The target was the ribosome maturation factor RimM from Chloroflexota, possibly a single domain of it.

Target sequence: MSDKADLPEPKSTQSSQRGSVESSAEPHFLAVGRISRPHGVQGEVRVELLTDHPERFEWLEAIYVGEQNPRLVPIESVRHHQGVVLLKLAGYPSRTEAELLRGELLQVLEADAVPLAEDEYYLYRLIGVAVYTEDGKHLGRISEILETGANNVFVVEGEERQYLLPDIRDVVKEIDLESGRMTIHPMPGLLD

Starting binder sequence: SDEELLEWLLIIKEALDARDRRKVRRGELTPEEAEAKREQTPRWVEEKLERHRARRRAEEGGQ

All structures and binding outcomes here were predicted by computer, and none was measured at the bench.

The first design, with glutamine in place of Glu28 in the binder's loop, scored about level with the start. The glutamate had only grazed the target's Leu72, and the glutamine found no lasting partner, so the charge seemed to matter little. The starting sequence remained the working design.

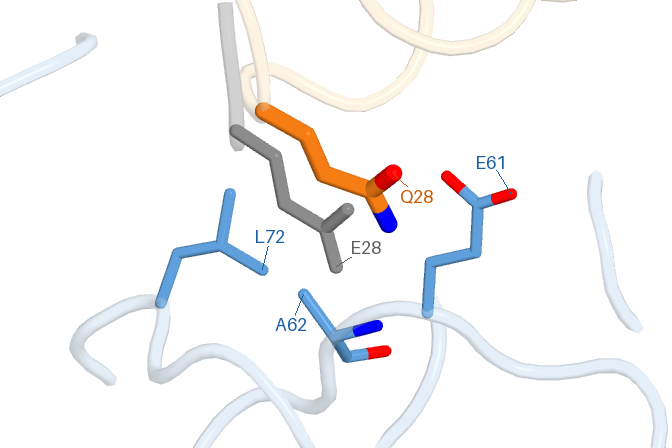
Glutamine in place of Glu28 near target Glu61, Ala62 and Leu72, with the old side chain gray, the new one orange and target residues blue. Here and below, any dashes link polar atoms that lie close in one sampled model; the description keeps to bonds found in a majority of the models.

Asparagine in place of Arg22 and tyrosine in place of Arg25, both in the binder's first helix, weakened predicted binding. Arg22 had brushed the target's Asp112 and Glu147, and Arg25 its Leu109, Ala111 and Asp112. The variant could not be placed reliably on the target. Losing positive charge beside acidic residues may have hurt, though neither substitution was tested alone.

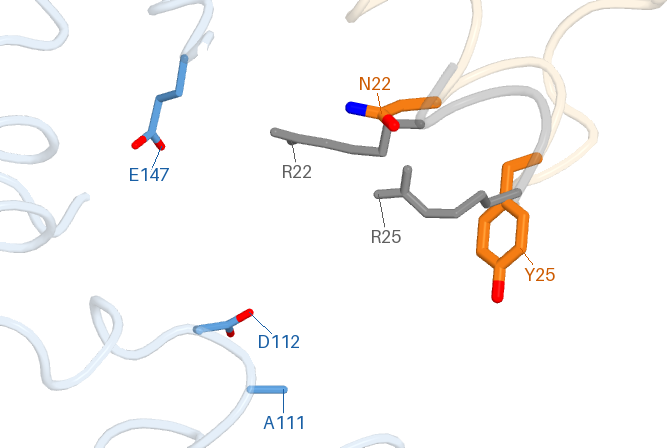
Asparagine in place of Arg22 and tyrosine in place of Arg25, with target Ala111, Asp112 and Glu147.

Asparagine in place of Arg51, in the second helix, left the score essentially unchanged and was not kept. The arginine's faint contact with the target's Asp192 disappeared, and was apparently dispensable at this stage.

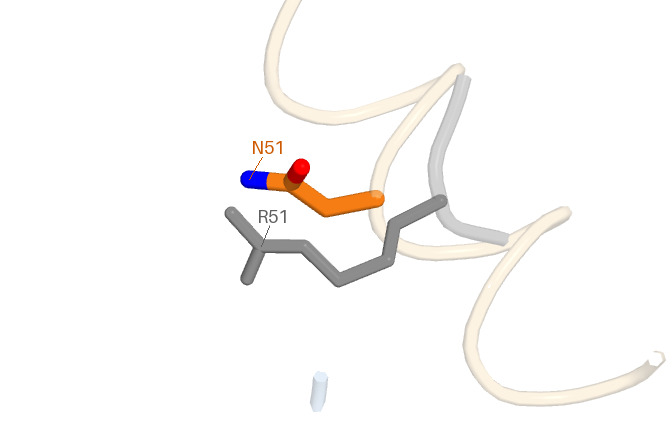
Asparagine in place of Arg51, with no target residue near enough to draw.

The calculation disfavored tyrosine in place of Arg19 combined with alanine in place of Glu39. In the first helix, Arg19 had formed a salt bridge with the target's Glu144 and rested against Leu146, whereas Glu39 in the second helix had no regular partner. The new binding position was uncertain, but tyrosine cannot form that salt bridge, making it the likelier cause.

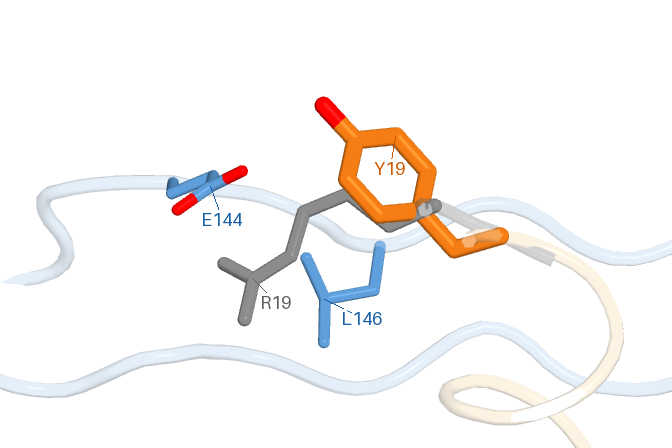
Tyrosine in place of Arg19, overlaid on the earlier pose, with target Glu144 and Leu146.

With histidine in place of Arg25 and leucine in place of Arg26, the design scored below the working design. These neighbors in the first helix had both reached the target's Asp112, Arg25 lightly and Arg26 through a salt bridge. No dependable complex emerged, plausibly because leucine is uncharged and histidine mostly so.

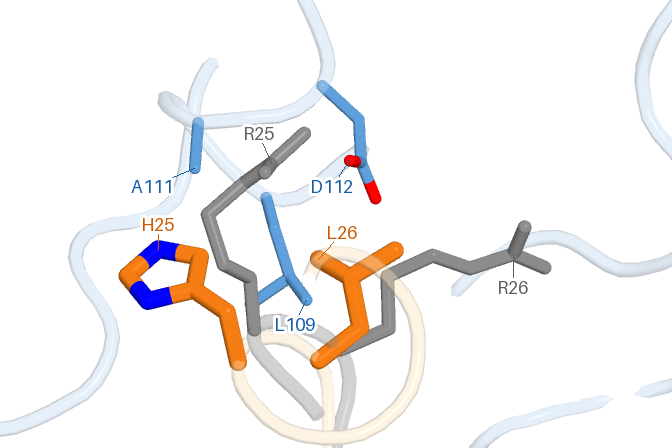
Histidine in place of Arg25 and leucine in place of Arg26, overlaid on the earlier pose, with target Leu109, Ala111 and Asp112.

Predicted binding was weaker with valine in place of Ala15 and serine in place of Glu28, and the pose became doubtful. Ala15, in the first helix, had nestled against Leu146 and Val153 on the target's strands. Since the loop position had already tolerated glutamine, crowding by the branched valine was the more natural suspect.

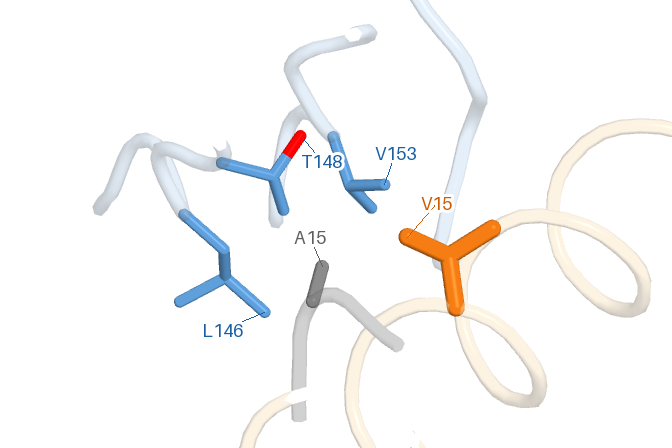
Valine in place of Ala15, overlaid on the earlier pose, with target Leu146, Thr148 and Val153.

Asparagine in place of Leu16, together with proline in place of Arg22, was disfavored. Leu16 had made a hydrophobic contact with the target's Leu164, which a polar amide suits poorly. Proline lacks a backbone amide hydrogen and could have distorted the first helix, besides removing the charge near the target's Asp112 and Glu147. Either might explain why the binder found no clear placement.

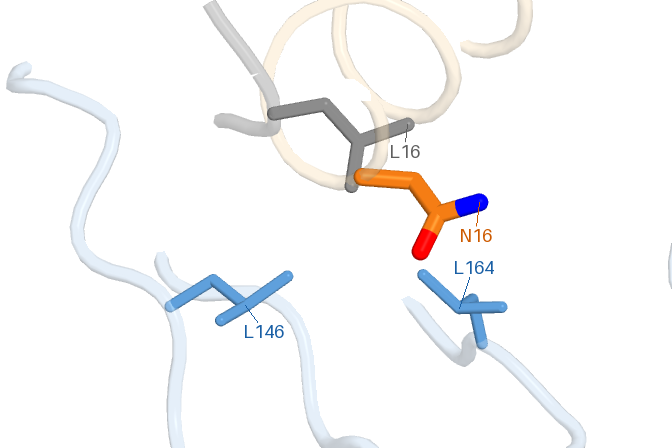
Asparagine in place of Leu16, with target Leu146 and Leu164.

On its own, tyrosine in place of Glu14 lowered the score. This first-helix glutamate had only skimmed the target's Thr148, yet the variant had no trustworthy pose. The ring may have been too bulky, but so light a contact did not explain the result.

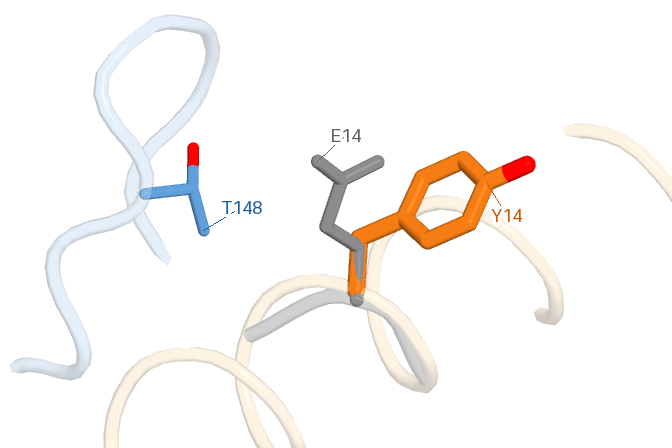
Tyrosine in place of Glu14, with target Thr148.

Alanine in place of Arg55 gave weaker predicted binding and left the binder's position unresolved. From the second helix, the arginine had formed a salt bridge with Asp192, the last residue of the target chain. This single substitution suggested that the charge pair helped anchor the working design.

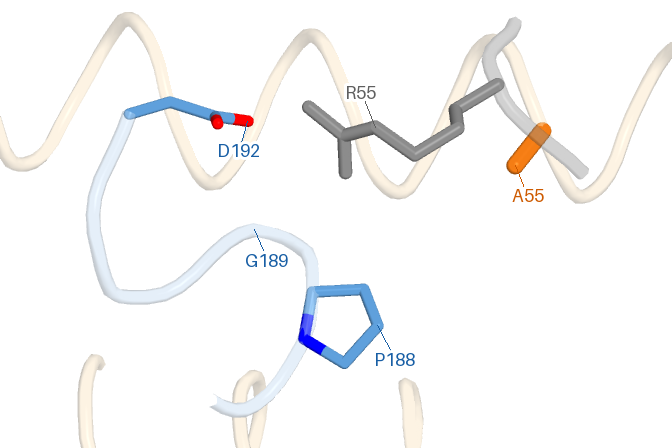
Alanine in place of Arg55, overlaid on the earlier pose, with target Pro188, Gly189 and Asp192.

A design carrying valine in place of Leu5 and leucine in place of Ala15 scored below the working design. Leu5, early in the first helix, had lain against the target's Gly189, and the shorter valine might not reach it. Leucine, meanwhile, added bulk where alanine had fitted against the target's Leu146 and Val153. The complex was too uncertain to show whether either occurred.

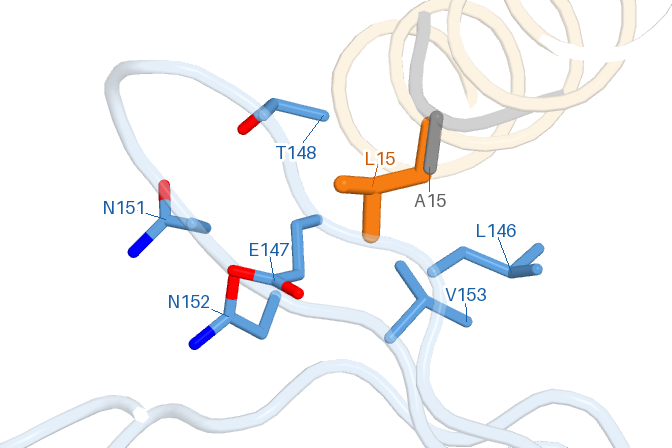
Leucine in place of Ala15, overlaid on the earlier pose, with target Leu146, Glu147, Thr148, Asn151, Asn152 and Val153.

Methionine in place of Ile12, paired with phenylalanine in place of Trp44, was disfavored and gave no convincing pose. Ile12 in the first helix had sat on a hydrophobic patch formed by the target's Val153, Leu164 and Pro166, which the longer, more flexible methionine may have fitted less well. Trp44 in the second helix had no consistent target contact, though it could have supported the binder's own fold.

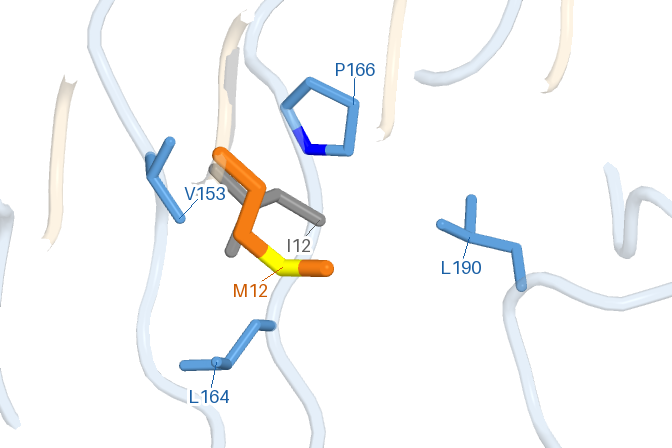
Methionine in place of Ile12, overlaid on the earlier pose, with target Val153, Leu164, Pro166 and Leu190.

Serine in place of Ala15 and tyrosine in place of Arg25 together weakened predicted binding. Serine brought a hydroxyl to a spot facing the target's nonpolar Leu146 and Val153, while tyrosine again removed a charge near its Asp112. The binder could not be located with confidence, and the two effects could not be separated.

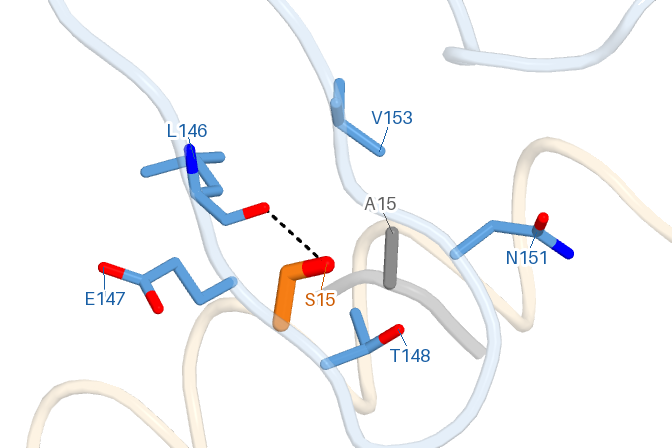
Serine in place of Ala15, with target Leu146, Glu147, Thr148, Asn151 and Val153.

Asparagine in place of Arg55 scored below the working design, with an unreliable pose. Like alanine, it could not reproduce the salt bridge to the target's Asp192. Polarity alone seemed insufficient without arginine's charge and reach.

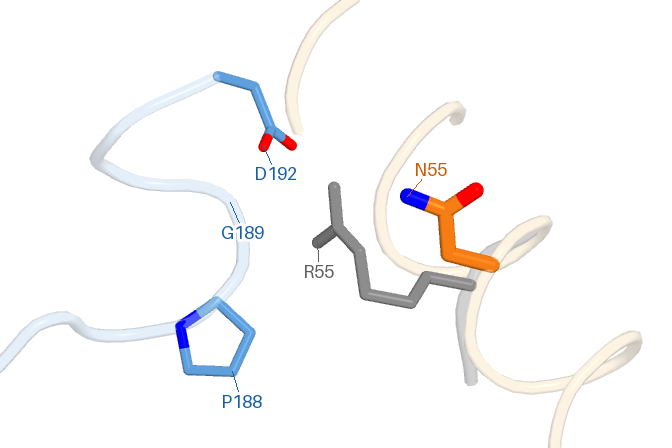
Asparagine in place of Arg55, overlaid on the earlier pose, with target Pro188, Gly189 and Asp192.

Alanine in place of Trp8 strengthened predicted binding and became part of the working design. In the first helix, the tryptophan had pressed against the target's Pro166, Ile168, Asp170 and Met187, while alanine only grazed Pro166, Ile168, Met187 and Leu190. Elsewhere, the binder's Leu5 gained packing against the target's Met187 and Leu190, and its Arg22 gained a hydrogen bond to the backbone of the target's Glu147. The large ring had perhaps kept the helix from settling, a reminder that a side chain can touch a great deal and still be in the way.

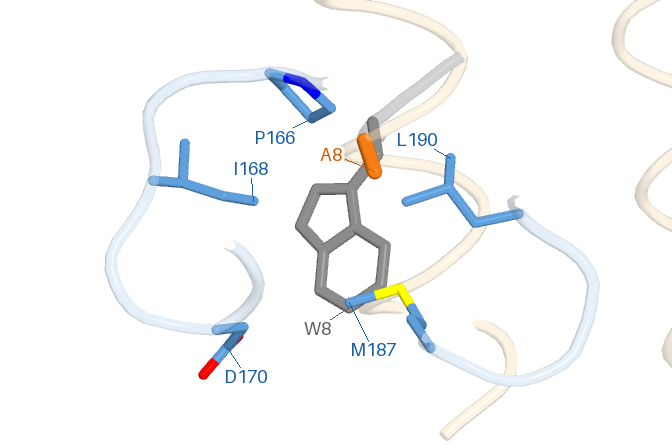
Alanine in place of Trp8, with target Pro166, Ile168, Asp170, Met187 and Leu190.

Leucine in place of Ala15 with glutamate in place of His52 scored far below the new working design, and no credible pose remained. In the second helix, His52 had leaned on the target's Pro188 and Gly189 and hydrogen-bonded to the Pro188 backbone. Glutamate would normally be unable to donate such a bond, and leucine again threatened to crowd the target's Leu146 and Val153. Either or both could have caused the drop.

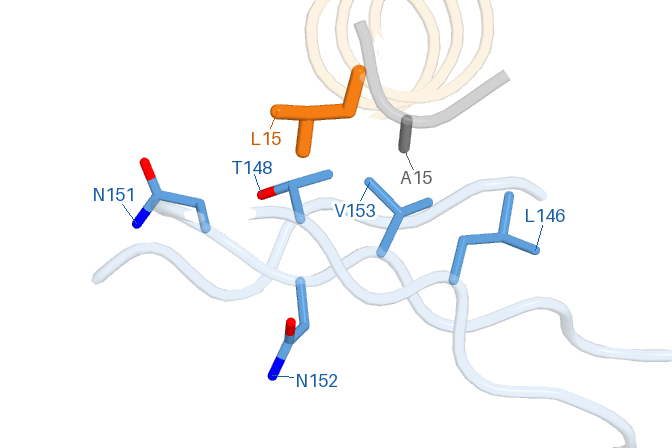
Leucine in place of Ala15, overlaid on the earlier pose, with target Leu146, Thr148, Asn151, Asn152 and Val153.

Aspartate in place of Glu4 and leucine in place of Pro42 made predicted binding much stronger, and both were carried forward. Like the glutamate before it, Asp4 in the first helix touched the target's Met187 and lay near the like-charged Asp170. Position 42 in the second helix had no persistent target contact before or after. The binder's Lys48, however, gained hydrogen bonds to the backbone of the target's Leu190 and Asp192. Replacing proline may have steadied or shifted that helix, but neither substitution was isolated, and their own contacts did not explain the gain.

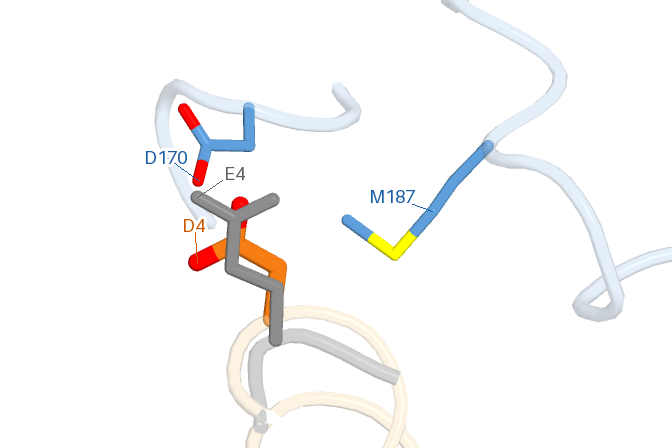
Aspartate in place of Glu4, with the old binder overlaid on the new pose and target Asp170 and Met187 drawn.

The calculation disfavored serine in place of Ile12 alongside isoleucine in place of Arg55. Of the target's Val153, Leu164 and Pro166, the small polar serine retained only Leu164. Isoleucine at position 55 lost the salt bridge to the target's Asp192 and made no stable contact instead. Both losses were plausible contributors.

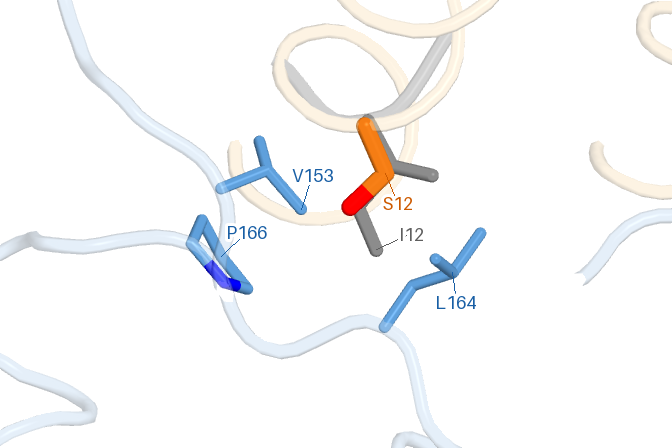
Serine in place of Ile12, with the old binder overlaid on the new pose and target Val153, Leu164 and Pro166 drawn.

Glycine in place of Ala15 scored above the working design and was kept. Where alanine had packed against the target's Leu146 and Val153, glycine only brushed them and Thr148. The binder's Glu14 now packed against the target's Thr148 and its Arg19 against Glu144, although its Ile12 lost contact with Val153. Glycine usually costs helix stability, but removing the methyl group may have let the neighbors seat better. That reading fitted the lower scores of every design with a larger residue here, though each had carried another substitution.

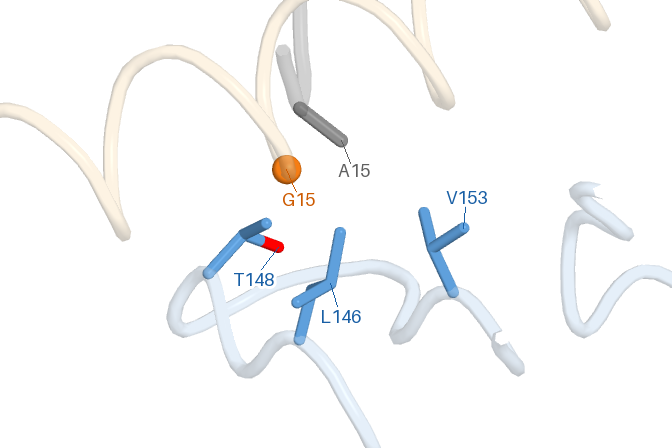
Glycine in place of Ala15, with target Leu146, Thr148 and Val153.

This design, with Asp4, Ala8, Gly15 and Leu42, was the best overall. It scored far above the start, and its interface was predicted with confidence.

Final binder sequence: SDEDLLEALLIIKEGLDARDRRKVRRGELTPEEAEAKREQTLRWVEEKLERHRARRRAEEGGQ

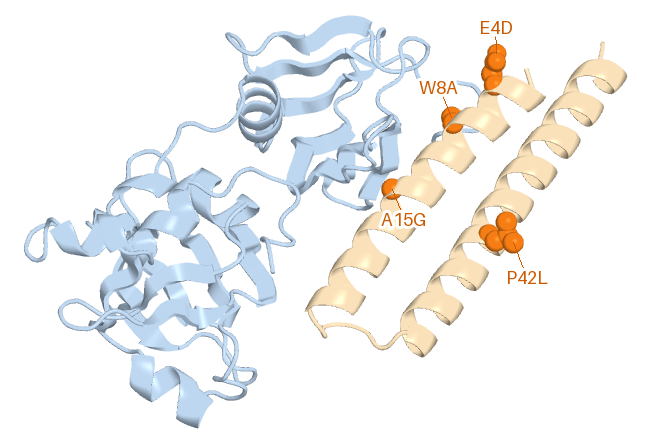
The final complex, with the target pale blue, the binder pale orange and the side chains that differ from the start as orange spheres.

The predictions favored a first helix that laid aliphatic side chains on RimM's hydrophobic surface: the binder's Leu5 on the target's Met187, Gly189 and Leu190, Ile11 on Asn151 and Pro166, Ile12 on Leu164 and Pro166, and Leu16 on Leu146 and Leu164. Among these they favored very small residues, alanine at binder position 8 and glycine at 15.

Around that core, they favored positive charge, with the binder's Arg19 paired with the target's Glu144 and its Arg22 bonded to the Glu147 backbone. The second helix met the target's tail, with His52 on Pro188 and an arginine at Asp192. Arg55 supplied that salt bridge in earlier designs and Arg51 in the final one. Asp4 and Leu42 were favored as a pair.

The clearest things to avoid were tryptophan at binder position 8, tyrosine at 14 and loss of Arg55. Paired substitutions also argued, less firmly, against bulk at 15, polar residues at 12 or 16, glutamate at 52 and removal of the first-helix arginines facing the target's acidic residues.